# Substitutions in a helical minibinder against a DUF2241 domain-containing protein

A phenylalanine on a loop of the target, a DUF2241 domain-containing protein, offers a binder two kinds of contact: an aromatic ring for nonpolar side chains and a backbone available for hydrogen bonding. The site continues across a short strand to a helix rich in small residues.

Target sequence: MSTESKHPGELSLSKLLATLTTKLHPKIYVFAVIKDESKLPPFSEVDMLFREADSEGVTVIASRQYAEAQGIEYFFPCRKMTLDVTSSLEAVGFIAVVATRLAAGGMGVNPVSGFYHDHLYVPDGKEEDAVRIIAELAEEKKRETGIN

Starting binder, 63 residues: GREELLEQLRAARSYFDKMSDYYEEALGSGDPQERMNAFILYQSAKRIYQQTAEYVVEELRKL

The predicted pose of the binder on its target:
């Protein structure tokens, strides 16, 4: 069949999903917006900094423990899962399939693409379901593609 | 292939629709935390849909 990807180093989406594993990180994270840059959390407490437009400030994904200790208003308590695949940054369809499968299991997700890996931030309290759902997806794709 | 690409697009749209519904429900609540939590998820779903649509259109042009 001539429907497979022709790019060097790319795997078909089903084959990438078949190899998917996850690493669940131990911290609870939160989203916050810091308008005064002198109040940014230290580097060890931050997973992501994103400079928003003009007066909107800096979006951070920071440890909940630090945010609470500093009285920082925060939202979306979440857990971080690192996706372990050798996908390129062009794997947009990959994230959509994973997010949709998690939504079928009753949760939303915030994906963040790092240089080496994609990461998912899932609602705190849903992390064990998320690990299970992603493992089930990978197993389904192994059966579909014949990868063991 | 074409069918796999279309499935990805449909999945991303379905997810966006679900998160849009969730956000609309949260707007009707009196809980600002729920509204912001839902907004964060809605924005993420919108980004996923937009990126998926752009990706699928480009890949279909190659077929």
């Amino acid at each position: 069949m001539s429907t497979e990807s022709k790019h060097p180093g790319e795997l078909s989406l089903s084959k990438l999903l078949a190899t998917l594993t996850t690493k669940l990180h131990p911290k609870i994270y939160v989203f916050a917006v810091i308008k005064d840059e002198s109040k940014l959390p230290p580097f060890s407490e931050v997973d992501m900094l994103f400079r928003e437009a003009d007066s909107e400030g800096v979006t951070v994904i920071a440890s909940r423990q630090y945010a609470e200790a500093q009285g920082i208003e925060y939202f979306f308590p979440c857990r971080k899962m690192t996706l372990d695949v050798t996908s390129s940054l062009e794997a947009v369809g990959f994230i959509a399939v994973v997010a949709t499968r998690l939504a079928a299991g009753g949760m939303g997700v915030n994906p963040v693409s790092g240089f080496y890996h994609d990461h998912l931030y899932v609602p705190d309290g849903k992390e064990e379901d998320a690990v299970r759902i992603i493992a089930e997806l990978a197993e389904e794709k192994k059966r579909e593609t014949g990868i063991n | 292939g074409r069918e796999e690409l279309l499935e990805q697009l449909r999945a991303a749209r379905s997810y966006f629709d679900k998160m849009s519904d969730y956000y609309e429900e949260a707007l009707g609540s009196g809980d600002p935390q729920e509204r912001m939590n839902a907004f964060i998820l809605y924005q993420s779903a919108k980004r996923i849909y937009q990126q998926t649509a752009e990706y699928v259109v480009e890949e279909l042009r190659k077929l």

The binder's first helix lies along the target helix around Ala96 and Thr100. Its second helix reaches from that phenylalanine, Phe76, across the target strand at Val109 to Pro111. All structures here are predictions, and the binding outcomes are computed from their interfaces rather than measured. Every substitution is made in the binder, starting from the best design so far, called the template.

## Round 1

Ala12→Gln + Met36→Val is predicted to bind far more weakly than the starting design. In the first helix, Ala12 only grazes target Ala96 and Thr100, while Met36 in the second rests on target Phe75. The variant has no reliable placement on the target. Glutamine may be too large for the gap between the helices, but its effect cannot be separated from that of valine.

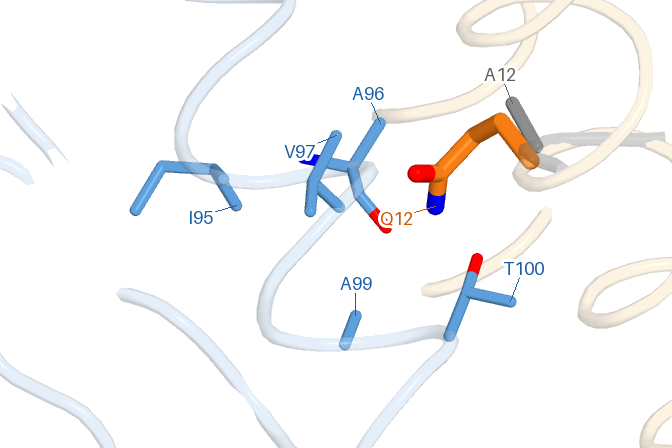
Ala12→Gln overlaid on the earlier pose, with the old side chain gray, the new one orange, and target residues including Ala96 and Thr100 blue. Each close-up shows one of several predicted models, with close polar atoms joined by dashes; only those that persist from model to model count as bonds in the text.

## Round 2

With Lys18→Met, predicted affinity increases. The lysine, on the first helix, skims target Ala103 and Ala104, whereas methionine settles against Ala103. An uncharged, flexible side chain plausibly suits this small nonpolar patch better. Elsewhere, binder Glu4 gains a hydrogen bond to target Ser14. This variant becomes the template.

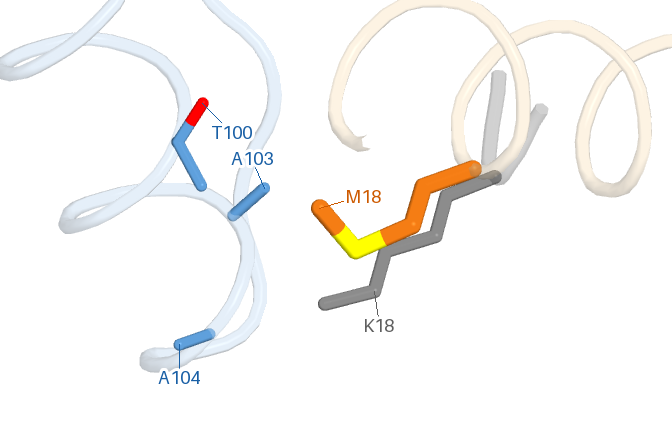
Lys18→Met beside target Thr100, Ala103 and Ala104.

## Round 3

Glu3→Leu + Ser44→Ala leaves predicted binding essentially unchanged. Position 3 has no lasting target contact in either form. On the second helix, Ala44 still touches target Asn110 but lacks the hydroxyl that bonds to the Val109 backbone, suggesting that this bond is dispensable. Binder Glu4 trades its bond to target Ser14 for contact with Ser12, and binder Tyr15 loses contact with target Gly108. Neither substitution is kept.

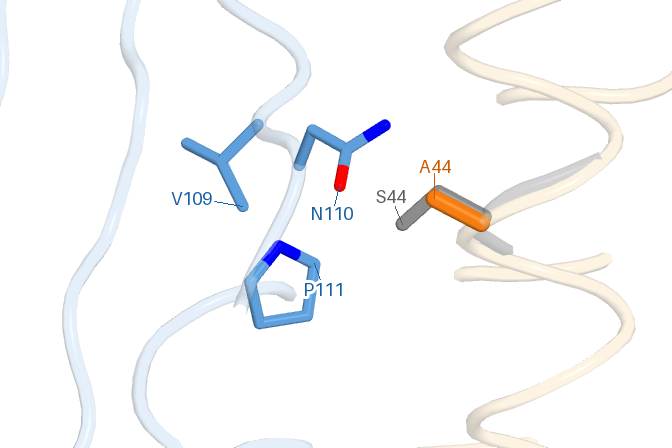
Ser44→Ala with target Val109, Asn110 and Pro111.

## Round 4

Met36→Tyr makes computed binding go down. Both side chains lie against target Phe75, so the contacts alone do not explain the loss. A rigid ring may fit beside this loop less easily than a flexible chain. The template keeps Met36.

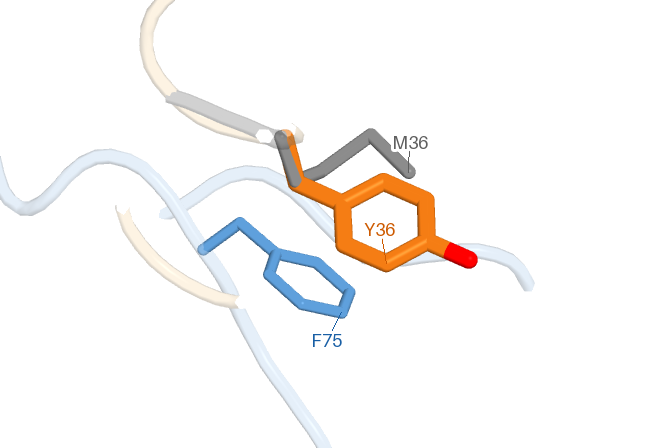
Met36→Tyr next to target Phe75.

## Round 5

For Met19→Gln + Leu41→His, predicted affinity decreases sharply. In the template, Met19 covers target Gly108, and Leu41 sits among target Phe76, Gly108 and Val109. No dependable pose emerges for the variant. Both substitutions put polar groups where nonpolar side chains meet the target, which may cost them their contact with water without supplying new partners.

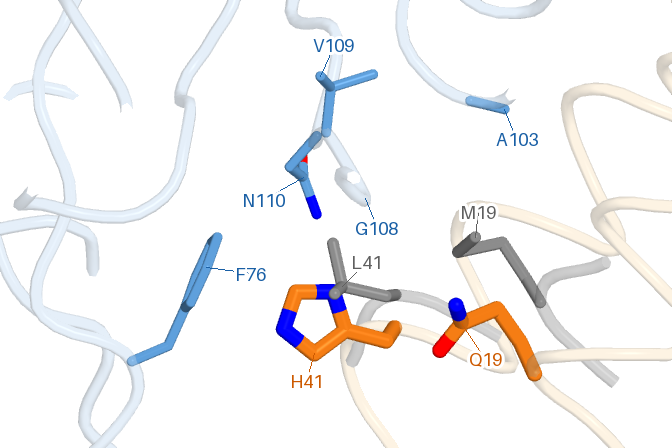
Met19→Gln + Leu41→His near target Phe76, Gly108 and Val109.

## Round 6

Ala12→Phe + Leu41→Tyr greatly reduces predicted binding, and the binder's position becomes uncertain. One large ring replaces the methyl group near target Ala96 and Thr100, and another replaces the leucine between target Phe76 and the strand. Crowding is plausible at either spot, and the template stands.

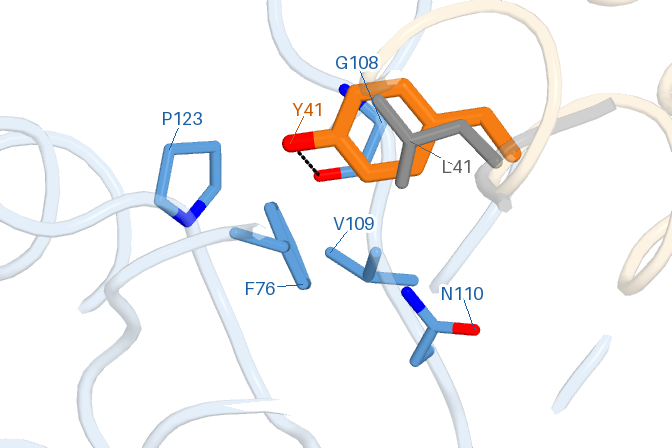
Leu41→Tyr among target Phe76, Gly108, Val109, Asn110 and Pro123.

## Round 7

Glu4→Asp + Pro32→Lys is predicted to bind more tightly. Glu4 touches target Glu10 and Leu13 and bonds to Ser14; the shorter aspartate stays against Leu13 and bonds to its backbone instead. Near the start of the second helix, Pro32 has no consistent partner, but lysine forms a salt bridge with target Glu73 and leans on Phe75.

The new charge pair and the withdrawal of an acid from target Glu10 could both help, though their shares are unknown. Both substitutions join Met18 in the template.

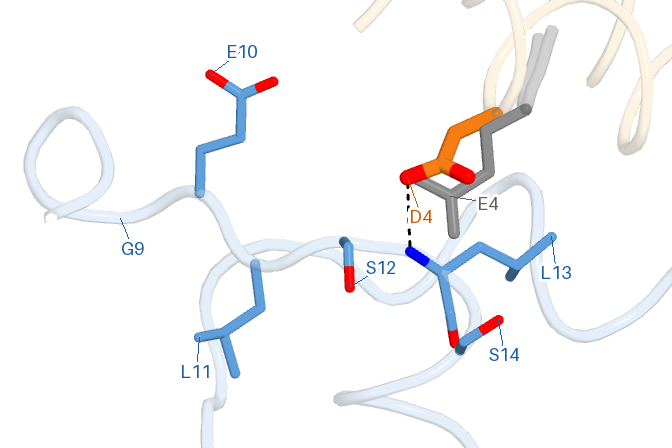
Glu4→Asp beside the target segment from Gly9 to Ser14.

## Round 8

With Ala11→Gly + Ile48→Thr, computed binding goes down steeply. Binder Ala11 nestles against target Ala96 and Val97, with a backbone hydrogen bond to Thr100, while binder Ile48 meets target Ile95, Ala96 and Pro111. The variant cannot be placed with confidence. Both changes remove nonpolar surface around target Ala96, and glycine also tends to loosen helices, so either could be responsible.

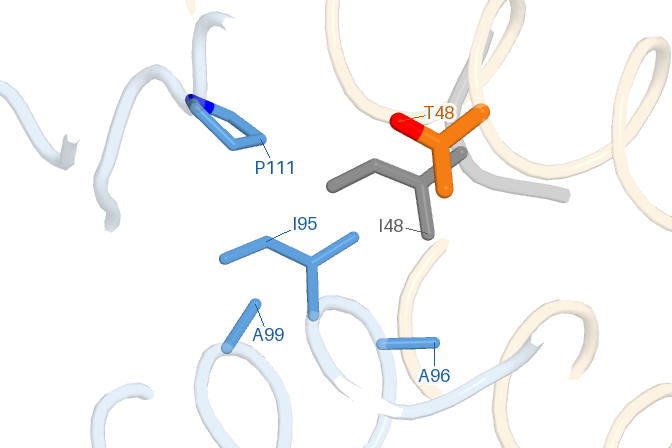
Ile48→Thr with target Ile95, Ala96, Ala99 and Pro111.

## Round 9

Ile40→Val is predicted to bind more weakly. Valine keeps the same aromatic partners, target Phe31 and Phe76, but with one less carbon it probably fills the space beside them less well. Further along the second helix, binder Gln33 loses contact with target Phe75. Isoleucine stays.

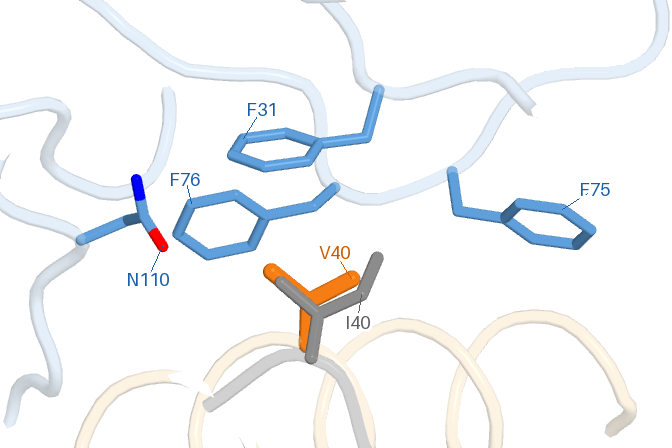
Ile40→Val near target Phe31, Phe75, Phe76 and Asn110.

## Round 10

After Met36→Val + Asn37→Phe, predicted affinity decreases. Val36 still touches target Phe75. Phe37 contacts target Phe76 and Pro123 but cannot make asparagine's hydrogen bond to the Phe76 backbone. The added nonpolar contact may not repay that loss, although valine, which favors helices less than methionine does, could also contribute.

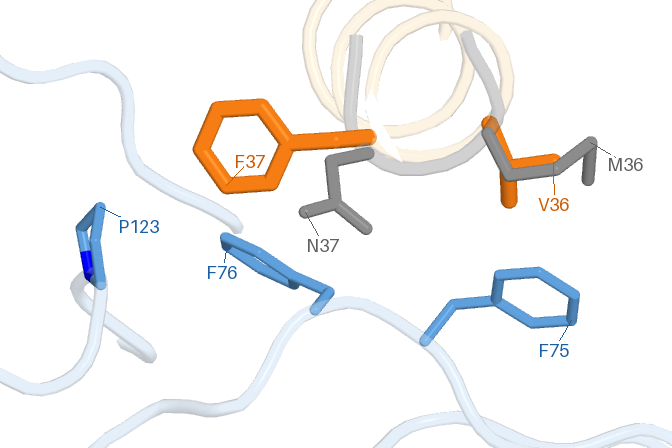
Met36→Val + Asn37→Phe with target Phe75, Phe76 and Pro123.

## Round 11

Gln8→Met + Tyr15→Phe reduces predicted binding. Met8 remains against target Leu13 and Gly93 but gives up the bond to the Gly93 backbone. Phe15 remains on target Ala99, Thr100 and Ala103, but loses Gly108 and the bond to the Val109 backbone. A new contact between binder Gln51 and target Val92 does not make up the difference. At least one of these two polar groups on the first helix seems to matter.

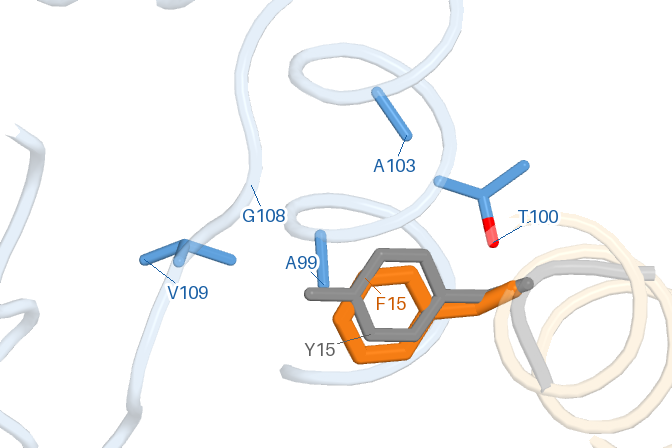
Tyr15→Phe with target Ala99, Thr100, Ala103, Gly108 and Val109.

## Round 12

Lys32→Arg + Leu41→Met is predicted to bind much more weakly. Arginine preserves the salt bridge with target Glu73 but leaves Phe75, and methionine reaches target Phe76 and Gly108 but no longer Val109. Since charge and nonpolar character are conserved, the large drop suggests that shape matters at one or both positions.

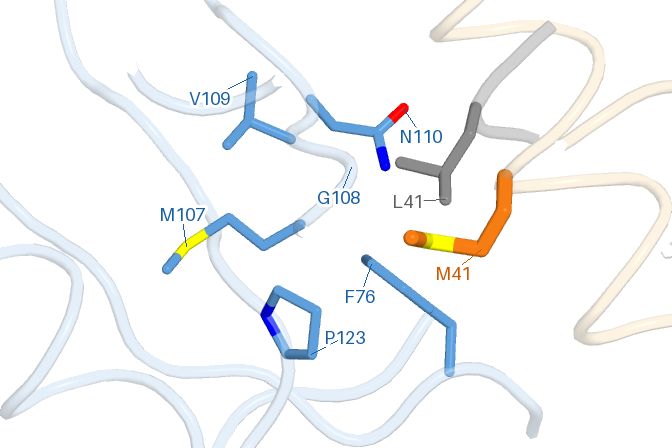
Leu41→Met amid target residues including Phe76, Gly108 and Val109.

## Round 13

With Tyr55→Leu, computed binding holds about steady. This position, late in the second helix, exchanges contact with target Val92 for contact with Glu90, while binder Met18 picks up target Thr100. The tyrosine's contact appears either modest in value or offset by the new ones. The template retains Tyr55.

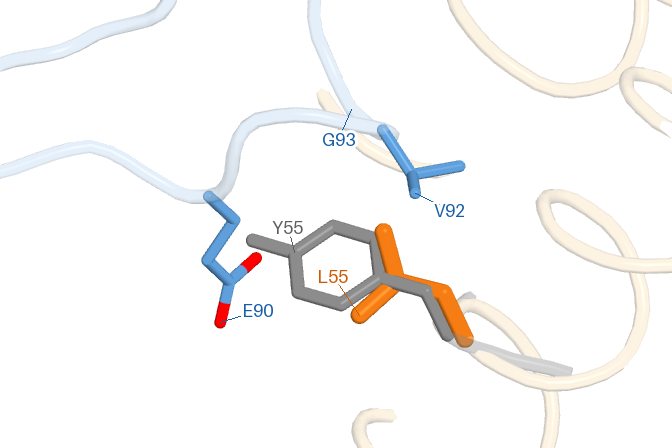
Tyr55→Leu beside target Glu90, Val92 and Gly93.

## Round 14

Ala12→Met + Ser44→Thr brings a large decrease in predicted affinity, with no trustworthy model of the complex. Threonine adds a branch where serine lies close to target Val109 and Asn110. Methionine again enlarges the residue facing target Ala96 and Thr100. Limited room at position 12 would fit the glutamine and phenylalanine results too, though each comes with a second substitution.

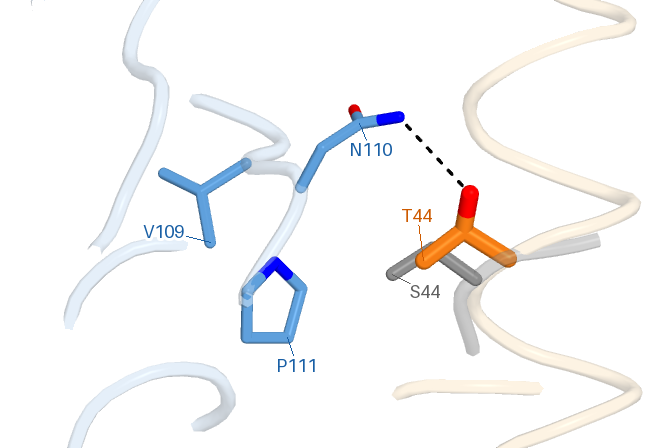
Ser44→Thr next to target Val109, Asn110 and Pro111.

## Round 15

For Tyr15→Asp + Met18→Phe, predicted binding is greatly reduced. Tyr15 bridges the target helix at Ala99 to Ala103 and the Val109 backbone, with binder Met18 alongside on target Ala103. The variant finds no convincing pose. Aspartate is probably too short for that bridge and brings charge to a largely nonpolar surface, while the ring at position 18 may add strain.

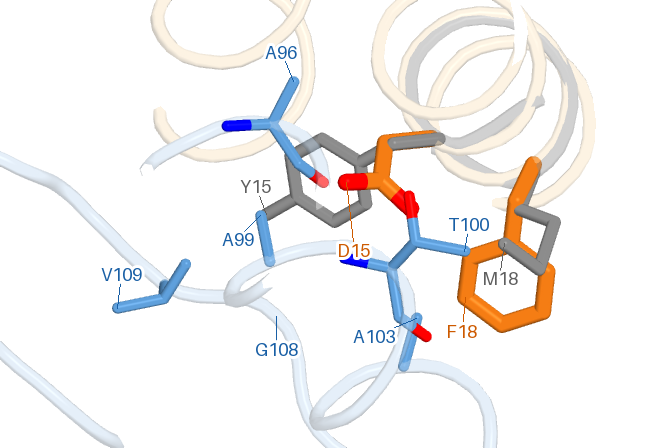
Tyr15→Asp + Met18→Phe overlaid on the earlier pose, near target Ala99, Thr100, Ala103 and Val109.

## Round 16

Ile48→Leu + Tyr55→Trp is predicted to bind far more tightly. Leu48 keeps target Ile95 and Ala96 while releasing Pro111, and Trp55 extends from target Val92 onto Gly93. Glycine leaves a flat stretch of helix that a broad indole ring could cover, and leucine may sit more comfortably in the binder's helix. Neither can be credited alone.

Elsewhere, binder Gln8 gains a bond to the target Phe94 backbone and binder Met18 reaches target Thr100, while binder Ser44 loses its bond to target Val109. Both substitutions enter the template.

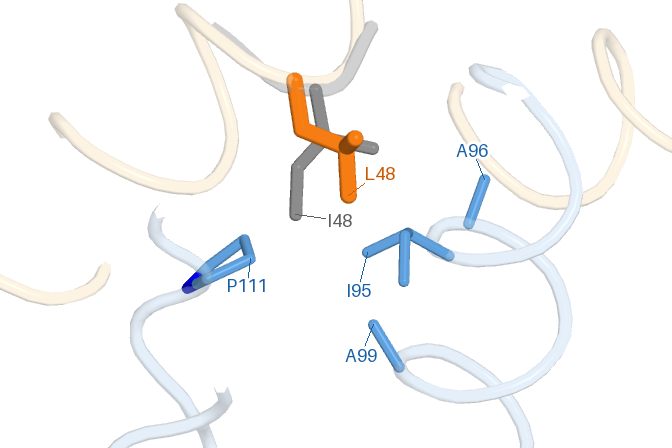
Ile48→Leu with target Ile95, Ala96, Ala99 and Pro111.

## Round 17

Met36→Gly leaves predicted affinity about level. Glycine hardly reaches target Phe75, but binder Ile40 now contacts that ring and may compensate. Taken with the tyrosine result, this suggests that position 36 tolerates losing its side chain better than gaining a bulky one. The template is unchanged.

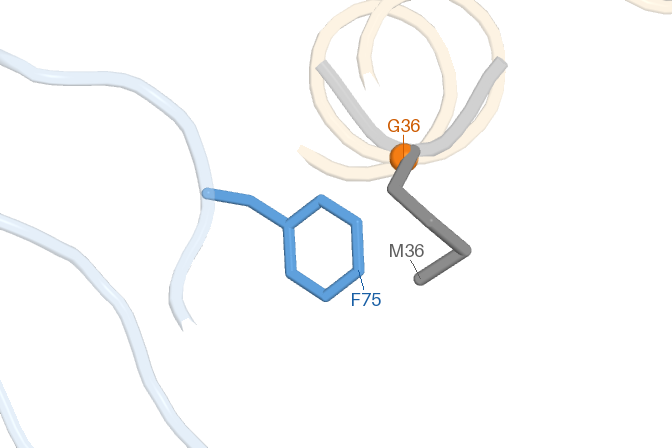
Met36→Gly beside target Phe75.

## Round 18

With Asn37→Asp + Gln50→Glu, predicted binding is effectively unchanged. Aspartate, close to asparagine in shape, preserves both the contact with target Phe76 and the bond to its backbone. Position 50 makes no persistent contact before or after. Neither substitution is carried forward.

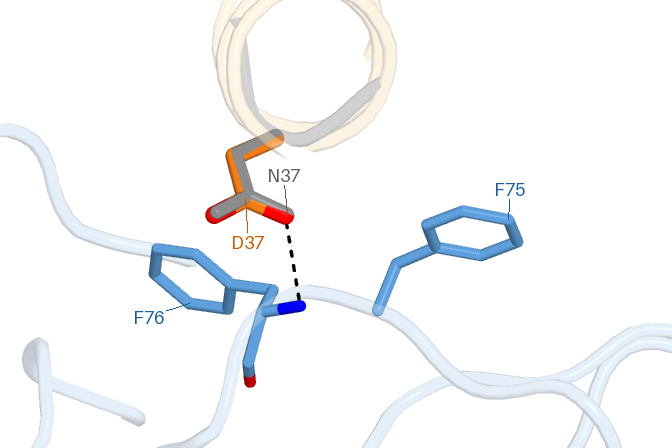
Asn37→Asp next to target Phe75 and Phe76.

## Round 19

Asn37→Asp + Leu41→Ala sends computed binding sharply down. Asp37 again holds its contacts with target Phe76, but Ala41 touches only target Gly108, losing Phe76 and Val109. Binder Glu59 also comes near the like-charged target Glu90. Because Asp37 is tolerated in round 18, the space left by leucine is the likeliest cause.

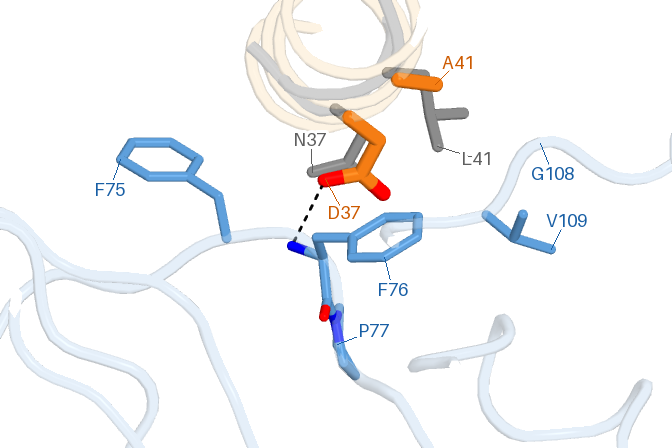
Asn37→Asp + Leu41→Ala near target Phe76, Gly108 and Val109.

## The resulting design

The best design is the template from round 16, carrying Glu4→Asp + Lys18→Met + Pro32→Lys + Ile48→Leu + Tyr55→Trp. Its interface is modelled with confidence, and it is predicted to bind far more tightly than the starting design.

Final sequence: GREDLLEQLRAARSYFDMMSDYYEEALGSGDKQERMNAFILYQSAKRLYQQTAEWVVEELRKL

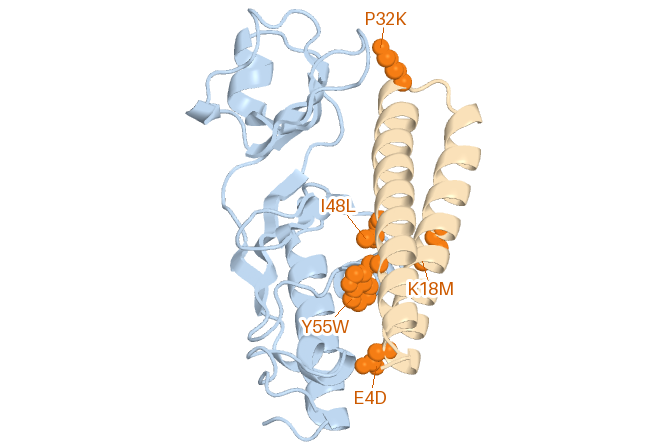
The whole final complex, with the target pale blue, the binder pale orange, and side chains that differ from the start as orange spheres.

## What the predictions favor

The predictions favor closely fitted nonpolar side chains at the center: binder Leu41 between target Phe76 and Val109, and binder Ile40 against target Phe31. Along the target helix, they favor binder Met18 over lysine beside target Ala103, and the binder pair Leu48 and Trp55 over the stretch from target Val92 to Ala96.

The favored polar contacts mostly reach the target backbone, from binder Asp4, Gln8, Tyr15 and an asparagine or aspartate at 37. Binder Lys32, introduced together with Asp4, supplies a positive charge opposite target Glu73. The Ser44 hydroxyl and Met36 side chain of the binder appear dispensable.

The predictions argue against shortening Ile40 or placing tyrosine at 36. On the less direct evidence of paired substitutions, they also disfavor enlarging Ala12, removing the Ala11 methyl group, making position 19 or 48 polar, and replacing Tyr15 or Leu41.